# Fitting a nanobody to a helix and its flanking loops on a Bacillota protein-tyrosine-phosphatase

This site on a protein-tyrosine-phosphatase from Bacillota poses a mixed chemical problem. A short helix displays an arginine and glutamates among proline, serine and alanine, while the glycine-containing loops beside it offer backbone groups. A binder has to cover small nonpolar patches while finding partners for the polar groups it shields from water.

Target sequence: MIKVMFVCHGNICRSPMAEFIMKKLVSDCGLTDEFYIASSATSTEELGNPVYPPARSELAEHSIGCAGKTAVQLRKSDYEKYDYFIGMDTANIRNMNRIF

Starting nanobody (VHH) sequence: EVQLLESGGGLVQPGGSLRLSCAASGRIFNIVLMAWFRQAPGKERELVSEIVKTGTLSYADSVKGRFTISRDNSKNTLYLQMNSLKPEDTAVYYCNALAKRRGTTYDYWGQGTLVTVSS

Modelled complex:
């Protein structure tokens, strides 16, 4: 099983979009059992909030839903749980390095 | 310009069922998805379930297998069938619609309907 964590600043737009797009692609390929896919934030500003409405709208136009997703914080303990950490910009990478 | 009106909330015992309805009116032809959110006291709104224009369904894990979202296009009405209700399902349930016009996303909400699950 390959475990992937997408990371952005708030976890309400870019990283949830990446998470749900990858979940859709993996499902379309029949590989759902081969992947564990999640996303989280490098900040605390949006914790607990649902995905940002323009992001939900874009996902919907590609027949992708994101029910149940709320913003969660990237934790130091996540380092041992995931195989890949994918940032959405260079600031995400710097902030991940500070957490880990 | 999109109006959403929820109904069907109430008091129910654990293990019971309710069916929520959301009637949509106005400029509904640009709606790209409809959804149910819920908000328990002191908590953030949670996206419970959504149905996209193409018919794809999505559910939060906490309700999967117990709740069913559906839509009657002839009546422009969204439904949420809630079975096997638990006390943690107690919340105000909100109907939500997103519309897209010329690249702009418009976010519409109903006033909410209260669901109380209590013995």
């Amino acid at each position: 099983m390959i475990k992937v964590m997408f990371v952005c600043h708030g976890n309400i737009c870019r990283s949830p979009m990446a998470e749900f797009i990858m979940k859709k692609l993996v499902s379309d390929c029949g590989l759902t059992d081969e992947f564990y896919i999640a996303s989280s934030a490098t900040s605390t500003e949006e914790l607990g909030n649902p995905v940002y409405p323009p992001a939900r709208s874009e996902l919907a136009e590609h027949s992708i839903g994101c029910a149940g997703k709320t913003a969660v914080q990237l934790r130091k303990s996540d380092y041992e749980k995931y195989d890949y950490f994918i940032g959405m910009d260079t600031a995400n990478i710097r902030n991940m390095n500070r957490i880990f | 310009e999109v109006q959403l009106l929820e109904s069907g909330g109430g008091l129910v015992q654990p293990g019971g069922s309710l069916r929520l309805s959301c009637a949509a009116s106005g400029r509904i032809f640009n709606i790209v998805l409809m959804a149910w959110f819920r908000q328990a006291p002191g908590k953030e709104r949670e996206l419970v379930s959504e149905i996209v224009k193409t018919g794809t369904l999505s559910y939060a894990d906490s309700v999967k297998g117990r709740f069913t979202i559906s839509r009657d296009n002839s009546k422009n009405t969204l439904y949420l069938q809630m079975n096997s209700l638990k006390p943690e399902d107690t919340a105000v349930y909100y109907c939500n619609a997103l519309a897209k016009r010329r690249g702009t996303t418009y976010d519409y909400w109903g006033q909410g309907t209260l669901v109380t699950v209590s013995s």

Numbering is sequential along each chain and follows no antibody scheme. Every structure and effect described here is computed, and none is confirmed by experiment.

In the starting model, the binder's Leu33, Phe37, Leu47, Glu50, Asn96 and Leu98 gather around target Arg56. CDR3 lies along the helix, while CDR2 and the framework reach the loops. Each candidate is built on, and compared with, the baseline, meaning the best design so far.

## Candidate 1: p.Leu33Gln/p.Ser58Thr

The p.Leu33Gln/p.Ser58Thr pair is predicted to destabilize the complex and is not kept. In CDR1, Leu33 rests against target Arg56 and Ala60, whereas glutamine makes a hydrogen bond to Arg56 instead. In CDR2, Thr58 still touches target Gly65 but lacks serine's hydrogen bond to the Ala67 backbone.

Binder Glu50 picks up that backbone bond and loses its salt bridge to Arg56. Binder Leu47 also parts from Arg56, and Thr56 from target Ser63. Disruption around the arginine may explain the decline, though neither mutation can be blamed alone.

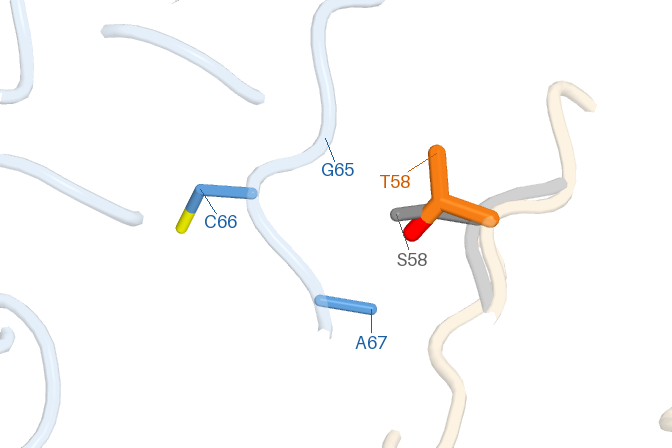
The p.Ser58Thr site with target Gly65, Cys66 and Ala67, showing the old side chain in gray, the new one in orange and target residues in blue. Each close-up shows one of several predicted models, with close polar atoms joined by dashes; the text counts only contacts that most of the models share.

## Candidate 2: p.Lys100Arg

Carrying p.Lys100Arg, the modelled complex appears about as stable as the baseline, which stays in place. Lys100 in CDR3 forms salt bridges with target Glu58 and Glu61. Arginine retains the Glu58 bridge and exchanges contact with Glu61 for a hydrogen bond to Ser57, apparently an even trade.

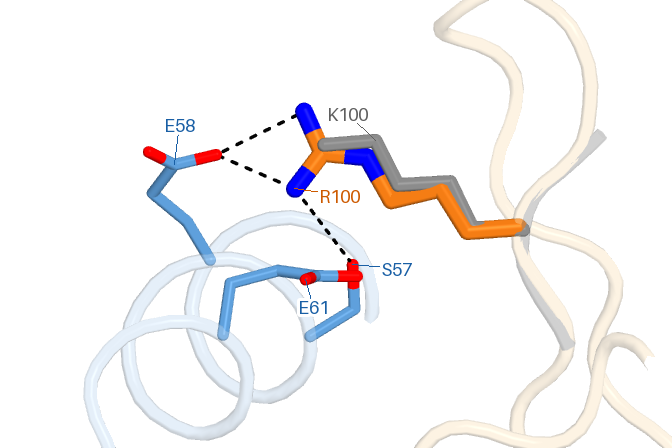
The p.Lys100Arg site with target Ser57, Glu58 and Glu61.

## Candidate 3: p.Thr105Ser

Adding p.Thr105Ser to the binder is expected to make binding much weaker, so threonine stays. Thr105 in CDR3 sits against target Pro53, Pro54 and Ser57, while the serine variant cannot be placed reliably. Serine keeps the hydroxyl but lacks the methyl group, suggesting that nonpolar contact with the proline rings matters.

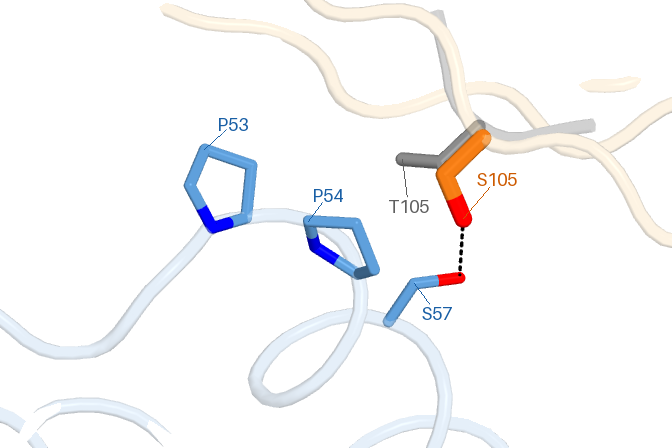
The p.Thr105Ser site with target Pro53, Pro54 and Ser57.

## Candidate 4: p.Leu33Tyr

With p.Leu33Tyr, the binder's predicted affinity falls sharply, and the mutation is dropped. Leucine fits against target Arg56 and Ala60, but tyrosine yields no dependable model of the complex. A large, rigid ring may not fit among the binder side chains already surrounding the arginine.

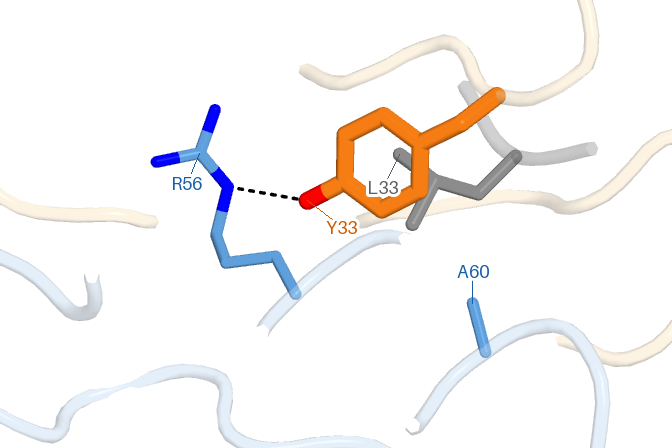
The p.Leu33Tyr site with target Arg56 and Ala60.

## Candidate 5: p.Ser58Arg/p.Tyr59Phe

In the p.Ser58Arg/p.Tyr59Phe variant, predicted recognition of the target is far poorer than in the baseline, and neither mutation is kept. In CDR2, Ser58 lies against target Gly65 and bonds to the Ala67 backbone, while Tyr59 only grazes Ala67. The variant's binding geometry is uncertain. Arginine could be too large so close to the target backbone, but the loss of the tyrosine hydroxyl may also contribute.

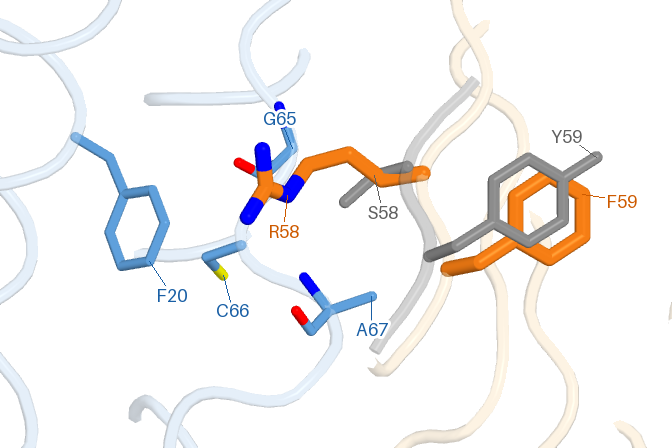
The p.Ser58Arg/p.Tyr59Phe sites with target Phe20, Gly65, Cys66 and Ala67.

## Candidate 6: p.Leu33Phe

For p.Leu33Phe, computed binding is much lower, and the baseline stands. No trustworthy arrangement replaces leucine's contacts with target Arg56 and Ala60. Phenylalanine fares like tyrosine despite having no hydroxyl, which points to the ring's bulk as the likely difficulty.

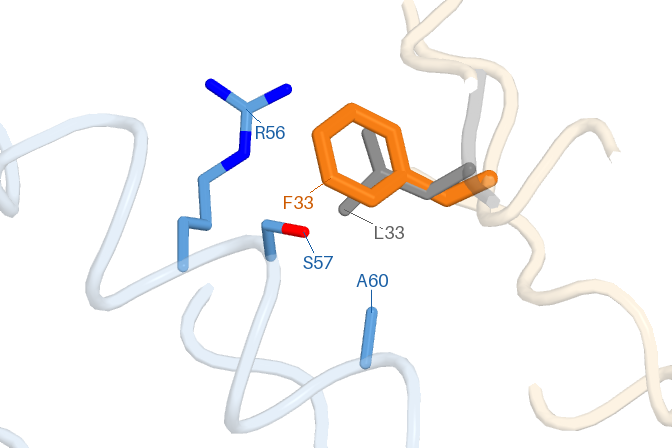
The p.Leu33Phe site with target Arg56, Ser57 and Ala60.

## Candidate 7: p.Leu57Thr

The p.Leu57Thr mutation destabilizes the modelled complex and is set aside. Neither leucine nor threonine at this CDR2 position touches the target consistently, so the contacts do not explain the loss.

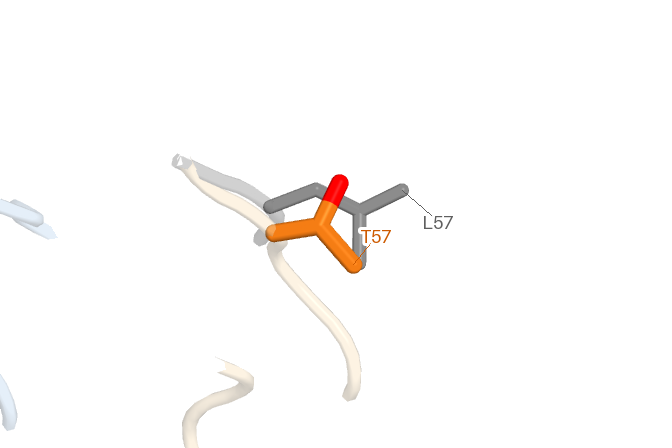
The p.Leu57Thr site, with no target residue near enough to draw.

## Candidate 8: p.Leu33Ala/p.Glu50Ala

Carrying p.Leu33Ala/p.Glu50Ala, the predicted complex appears far less stable than the baseline, and the pair is discarded. Binder Leu33 contacts target Arg56 and Ala60, while Glu50 in CDR2 forms a salt bridge with Arg56 and a hydrogen bond to the Cys66 backbone.

The variant has no reliable placement. Alanine offers less packing surface than leucine and none of glutamate's polar chemistry, but this candidate cannot separate those effects.

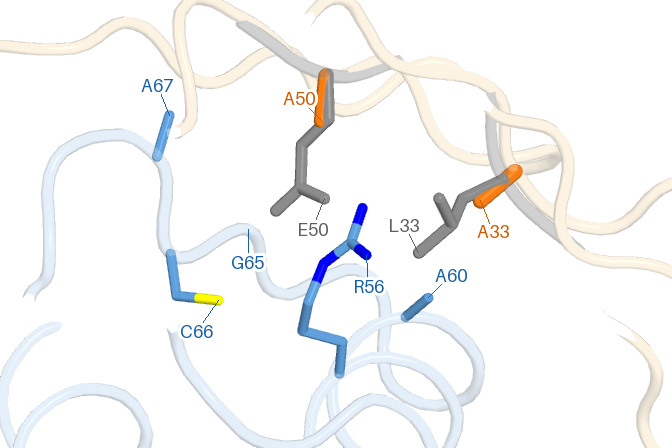
The p.Leu33Ala/p.Glu50Ala variant laid onto the baseline pose, with target Arg56, Ala60, Gly65, Cys66 and Ala67.

## Candidate 9: p.Val32Tyr

Adding p.Val32Tyr is predicted to weaken binding greatly, so valine remains. Val32 in CDR1 leans on target Ser57, and the tyrosine variant finds no convincing position on the target. There may be too little room against the helix for an aromatic ring.

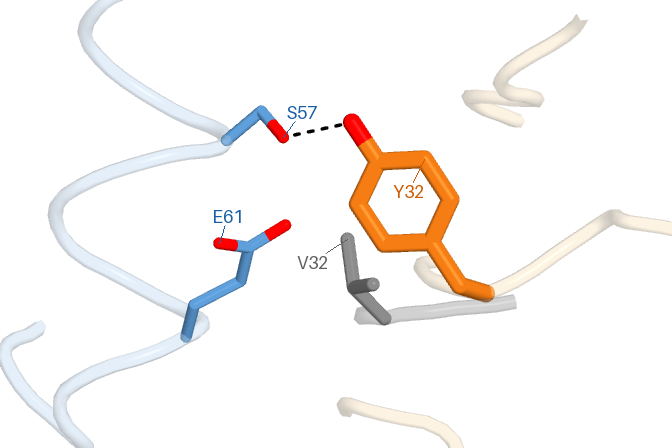
The p.Val32Tyr site with target Ser57 and Glu61.

## Candidate 10: p.Met34Thr/p.Val52Leu

With p.Met34Thr/p.Val52Leu, the binder's predicted affinity rises, and this candidate becomes the baseline. In CDR2, Val52 touches only target Ala60. The longer leucine also reaches Ser63 and Ile64, although binder Thr56 loses its contact with Ser63.

Position 34 in CDR1 makes no lasting target contact as methionine or threonine. Broader packing at the end of the helix is a plausible source of the gain, but an indirect contribution from Thr34 cannot be excluded.

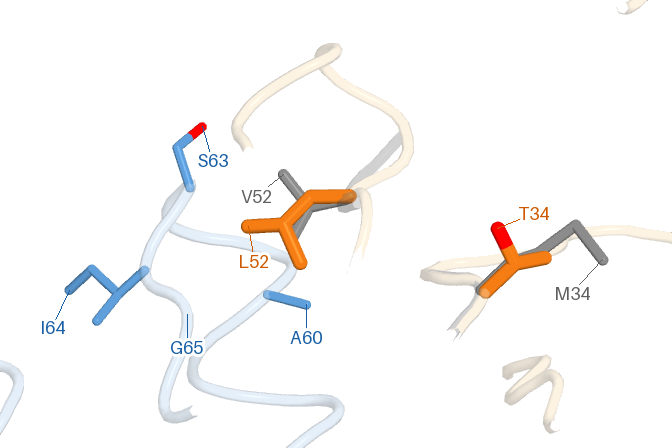
The p.Met34Thr/p.Val52Leu sites with target Ala60, Ser63, Ile64 and Gly65.

## Candidate 11: p.Asn30Ser/p.Lys100Arg

In the p.Asn30Ser/p.Lys100Arg variant, modelled recognition roughly equals that of the baseline, and the pair is not adopted. Position 30 in CDR1 has no consistent target contact before or after. Arg100 keeps lysine's salt bridge to target Glu58 but loses the one to Glu61. Binder Thr105 gains a hydrogen bond to target Ser57 and binder Asp107 meets Pro53, with no evident net benefit.

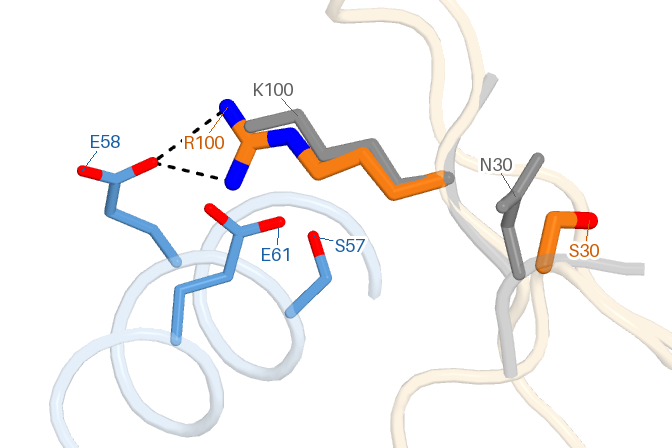
The p.Asn30Ser/p.Lys100Arg sites with target Ser57, Glu58 and Glu61.

## Candidate 12: p.Lys100Arg

For p.Lys100Arg alone on the current baseline, predicted binding is essentially steady, and lysine stays. Arginine again pairs with target Glu58, where lysine also reaches Glu61. Either cation seems to suit this acidic patch, although no uncharged replacement tests whether the charge is required.

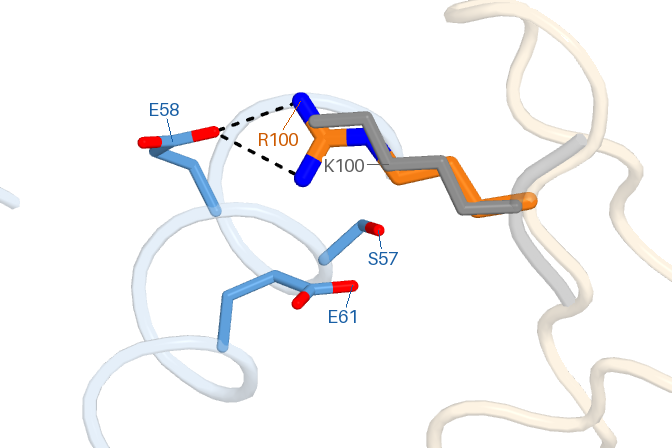
The p.Lys100Arg site beside target Ser57, Glu58 and Glu61.

## Candidate 13: p.Leu33Arg/p.Tyr59Met

The p.Leu33Arg/p.Tyr59Met pair strongly destabilizes the computed complex and is rejected. In this baseline, binder Leu33 lies against target Arg56, and Tyr59 just brushes Ala67. The variant's contacts cannot be assigned with confidence. A long, positive side chain beside Arg56 could bring both crowding and repulsion, though its effect is not isolated from that of Met59.

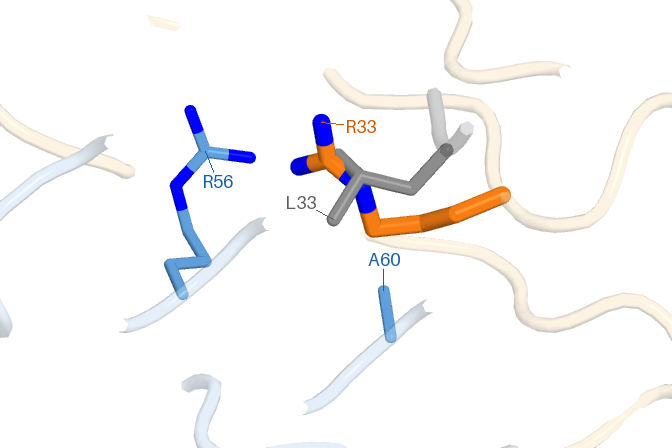
The p.Leu33Arg site with target Arg56 and Ala60.

## Candidate 14: p.Thr54Asp

Carrying p.Thr54Asp, the modelled complex appears more stable than the baseline, and the mutation is carried forward. Both threonine and aspartate at this CDR2 position form a hydrogen bond with target Ser63. The partner is unchanged, so the contacts alone do not explain the gain, but a charged carboxylate may be the stronger acceptor.

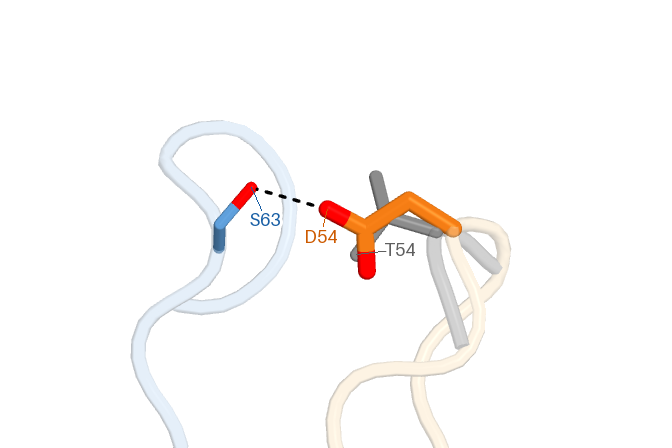
The p.Thr54Asp site with target Ser63.

## Candidate 15: p.Leu33Ala

Adding p.Leu33Ala is expected to make binding tighter, and this candidate becomes the baseline. Leucine presses against target Arg56, whereas alanine only skims Arg56 and Ala60. Binder Leu47 also loses contact with Arg56, and Leu98 with target Pro53.

These losses do not account for an improvement. Relief of crowding is one possibility, consistent with the poorer predictions for every variant carrying glutamine, tyrosine, phenylalanine or arginine here. The result also casts suspicion on p.Glu50Ala in candidate 8, although that comparison involves a different baseline.

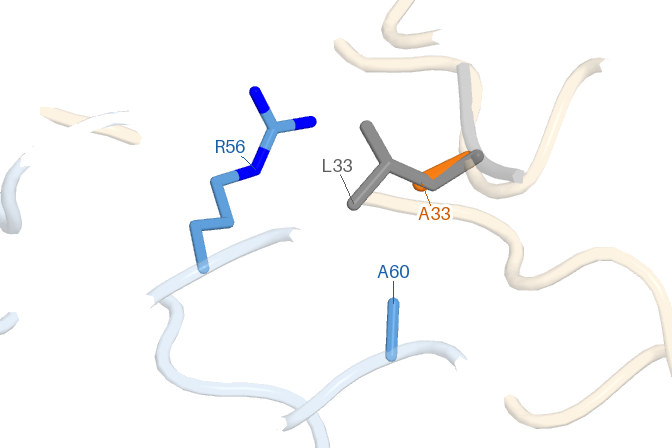
The p.Leu33Ala site with target Arg56 and Ala60.

## Candidate 16: p.Leu98Asn

With p.Leu98Asn, the binder's predicted affinity falls steeply, and leucine is retained. Leu98 in CDR3 covers target Arg56 and Ser57, while the asparagine variant gives no well-defined complex. A shorter, polar amide probably cannot replace that nonpolar surface against the helix.

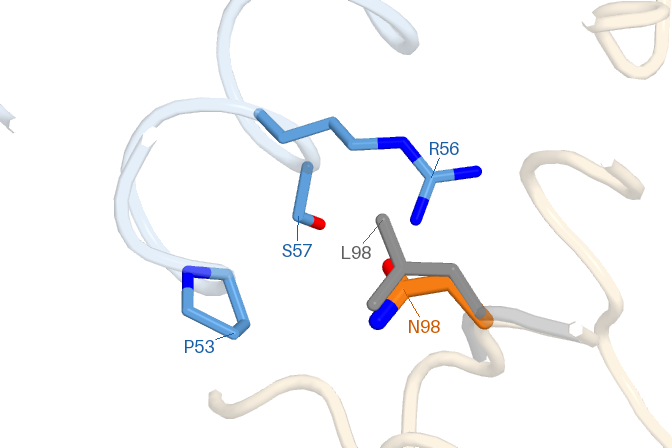
The p.Leu98Asn variant laid onto the baseline pose, with target Pro53, Arg56 and Ser57.

## The resulting design

The best design is candidate 15, which carries p.Leu33Ala/p.Met34Thr/p.Val52Leu/p.Thr54Asp. Its predicted binding is far better than that of the starting nanobody, and its interface is modelled with confidence.

Final sequence: EVQLLESGGGLVQPGGSLRLSCAASGRIFNIVATAWFRQAPGKERELVSEILKDGTLSYADSVKGRFTISRDNSKNTLYLQMNSLKPEDTAVYYCNALAKRRGTTYDYWGQGTLVTVSS

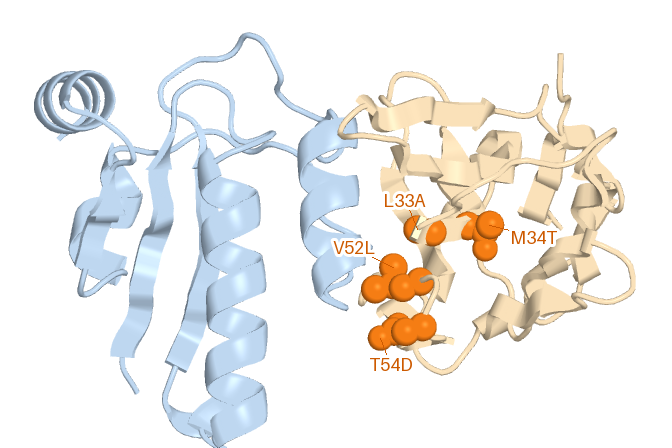
The whole final complex, with the target in pale blue, the binder in pale orange and side chains that differ from the start as orange spheres.

## What this target wants from a binder

The predictions favor an interface built around target Arg56. Binder Glu50 supplies the countercharge, Asn96 a hydrogen bond, and Phe37 and Leu98 nonpolar cover. Beside them, position 33 does best with a small alanine.

Along the helix, the models favor compact Val32 at target Ser57 and methyl-bearing Thr105 at Pro53 and Pro54. Lysine and arginine serve about equally at binder position 100, opposite Glu58.

Where the helix gives way to loop, the favored binder has Leu52, introduced together with Thr34, spanning target Ala60, Ser63 and Ile64, and Asp54 bonding to Ser63. Binder Glu50, Ser58 and the Leu47 main chain form hydrogen bonds with the target backbone at Cys66, Ala67 and Gly68, respectively. The roles of Phe37, Leu47 and Asn96 rest on modelled contacts alone, since none is mutated.

The predictions argue against aromatic rings at binder positions 32 and 33, asparagine at 98, serine at 105 and threonine at 57, even though that last position has no steady target contact. Paired mutations suggest, less firmly, avoiding arginine at 33, larger side chains at 58 and removal of the Glu50 carboxylate.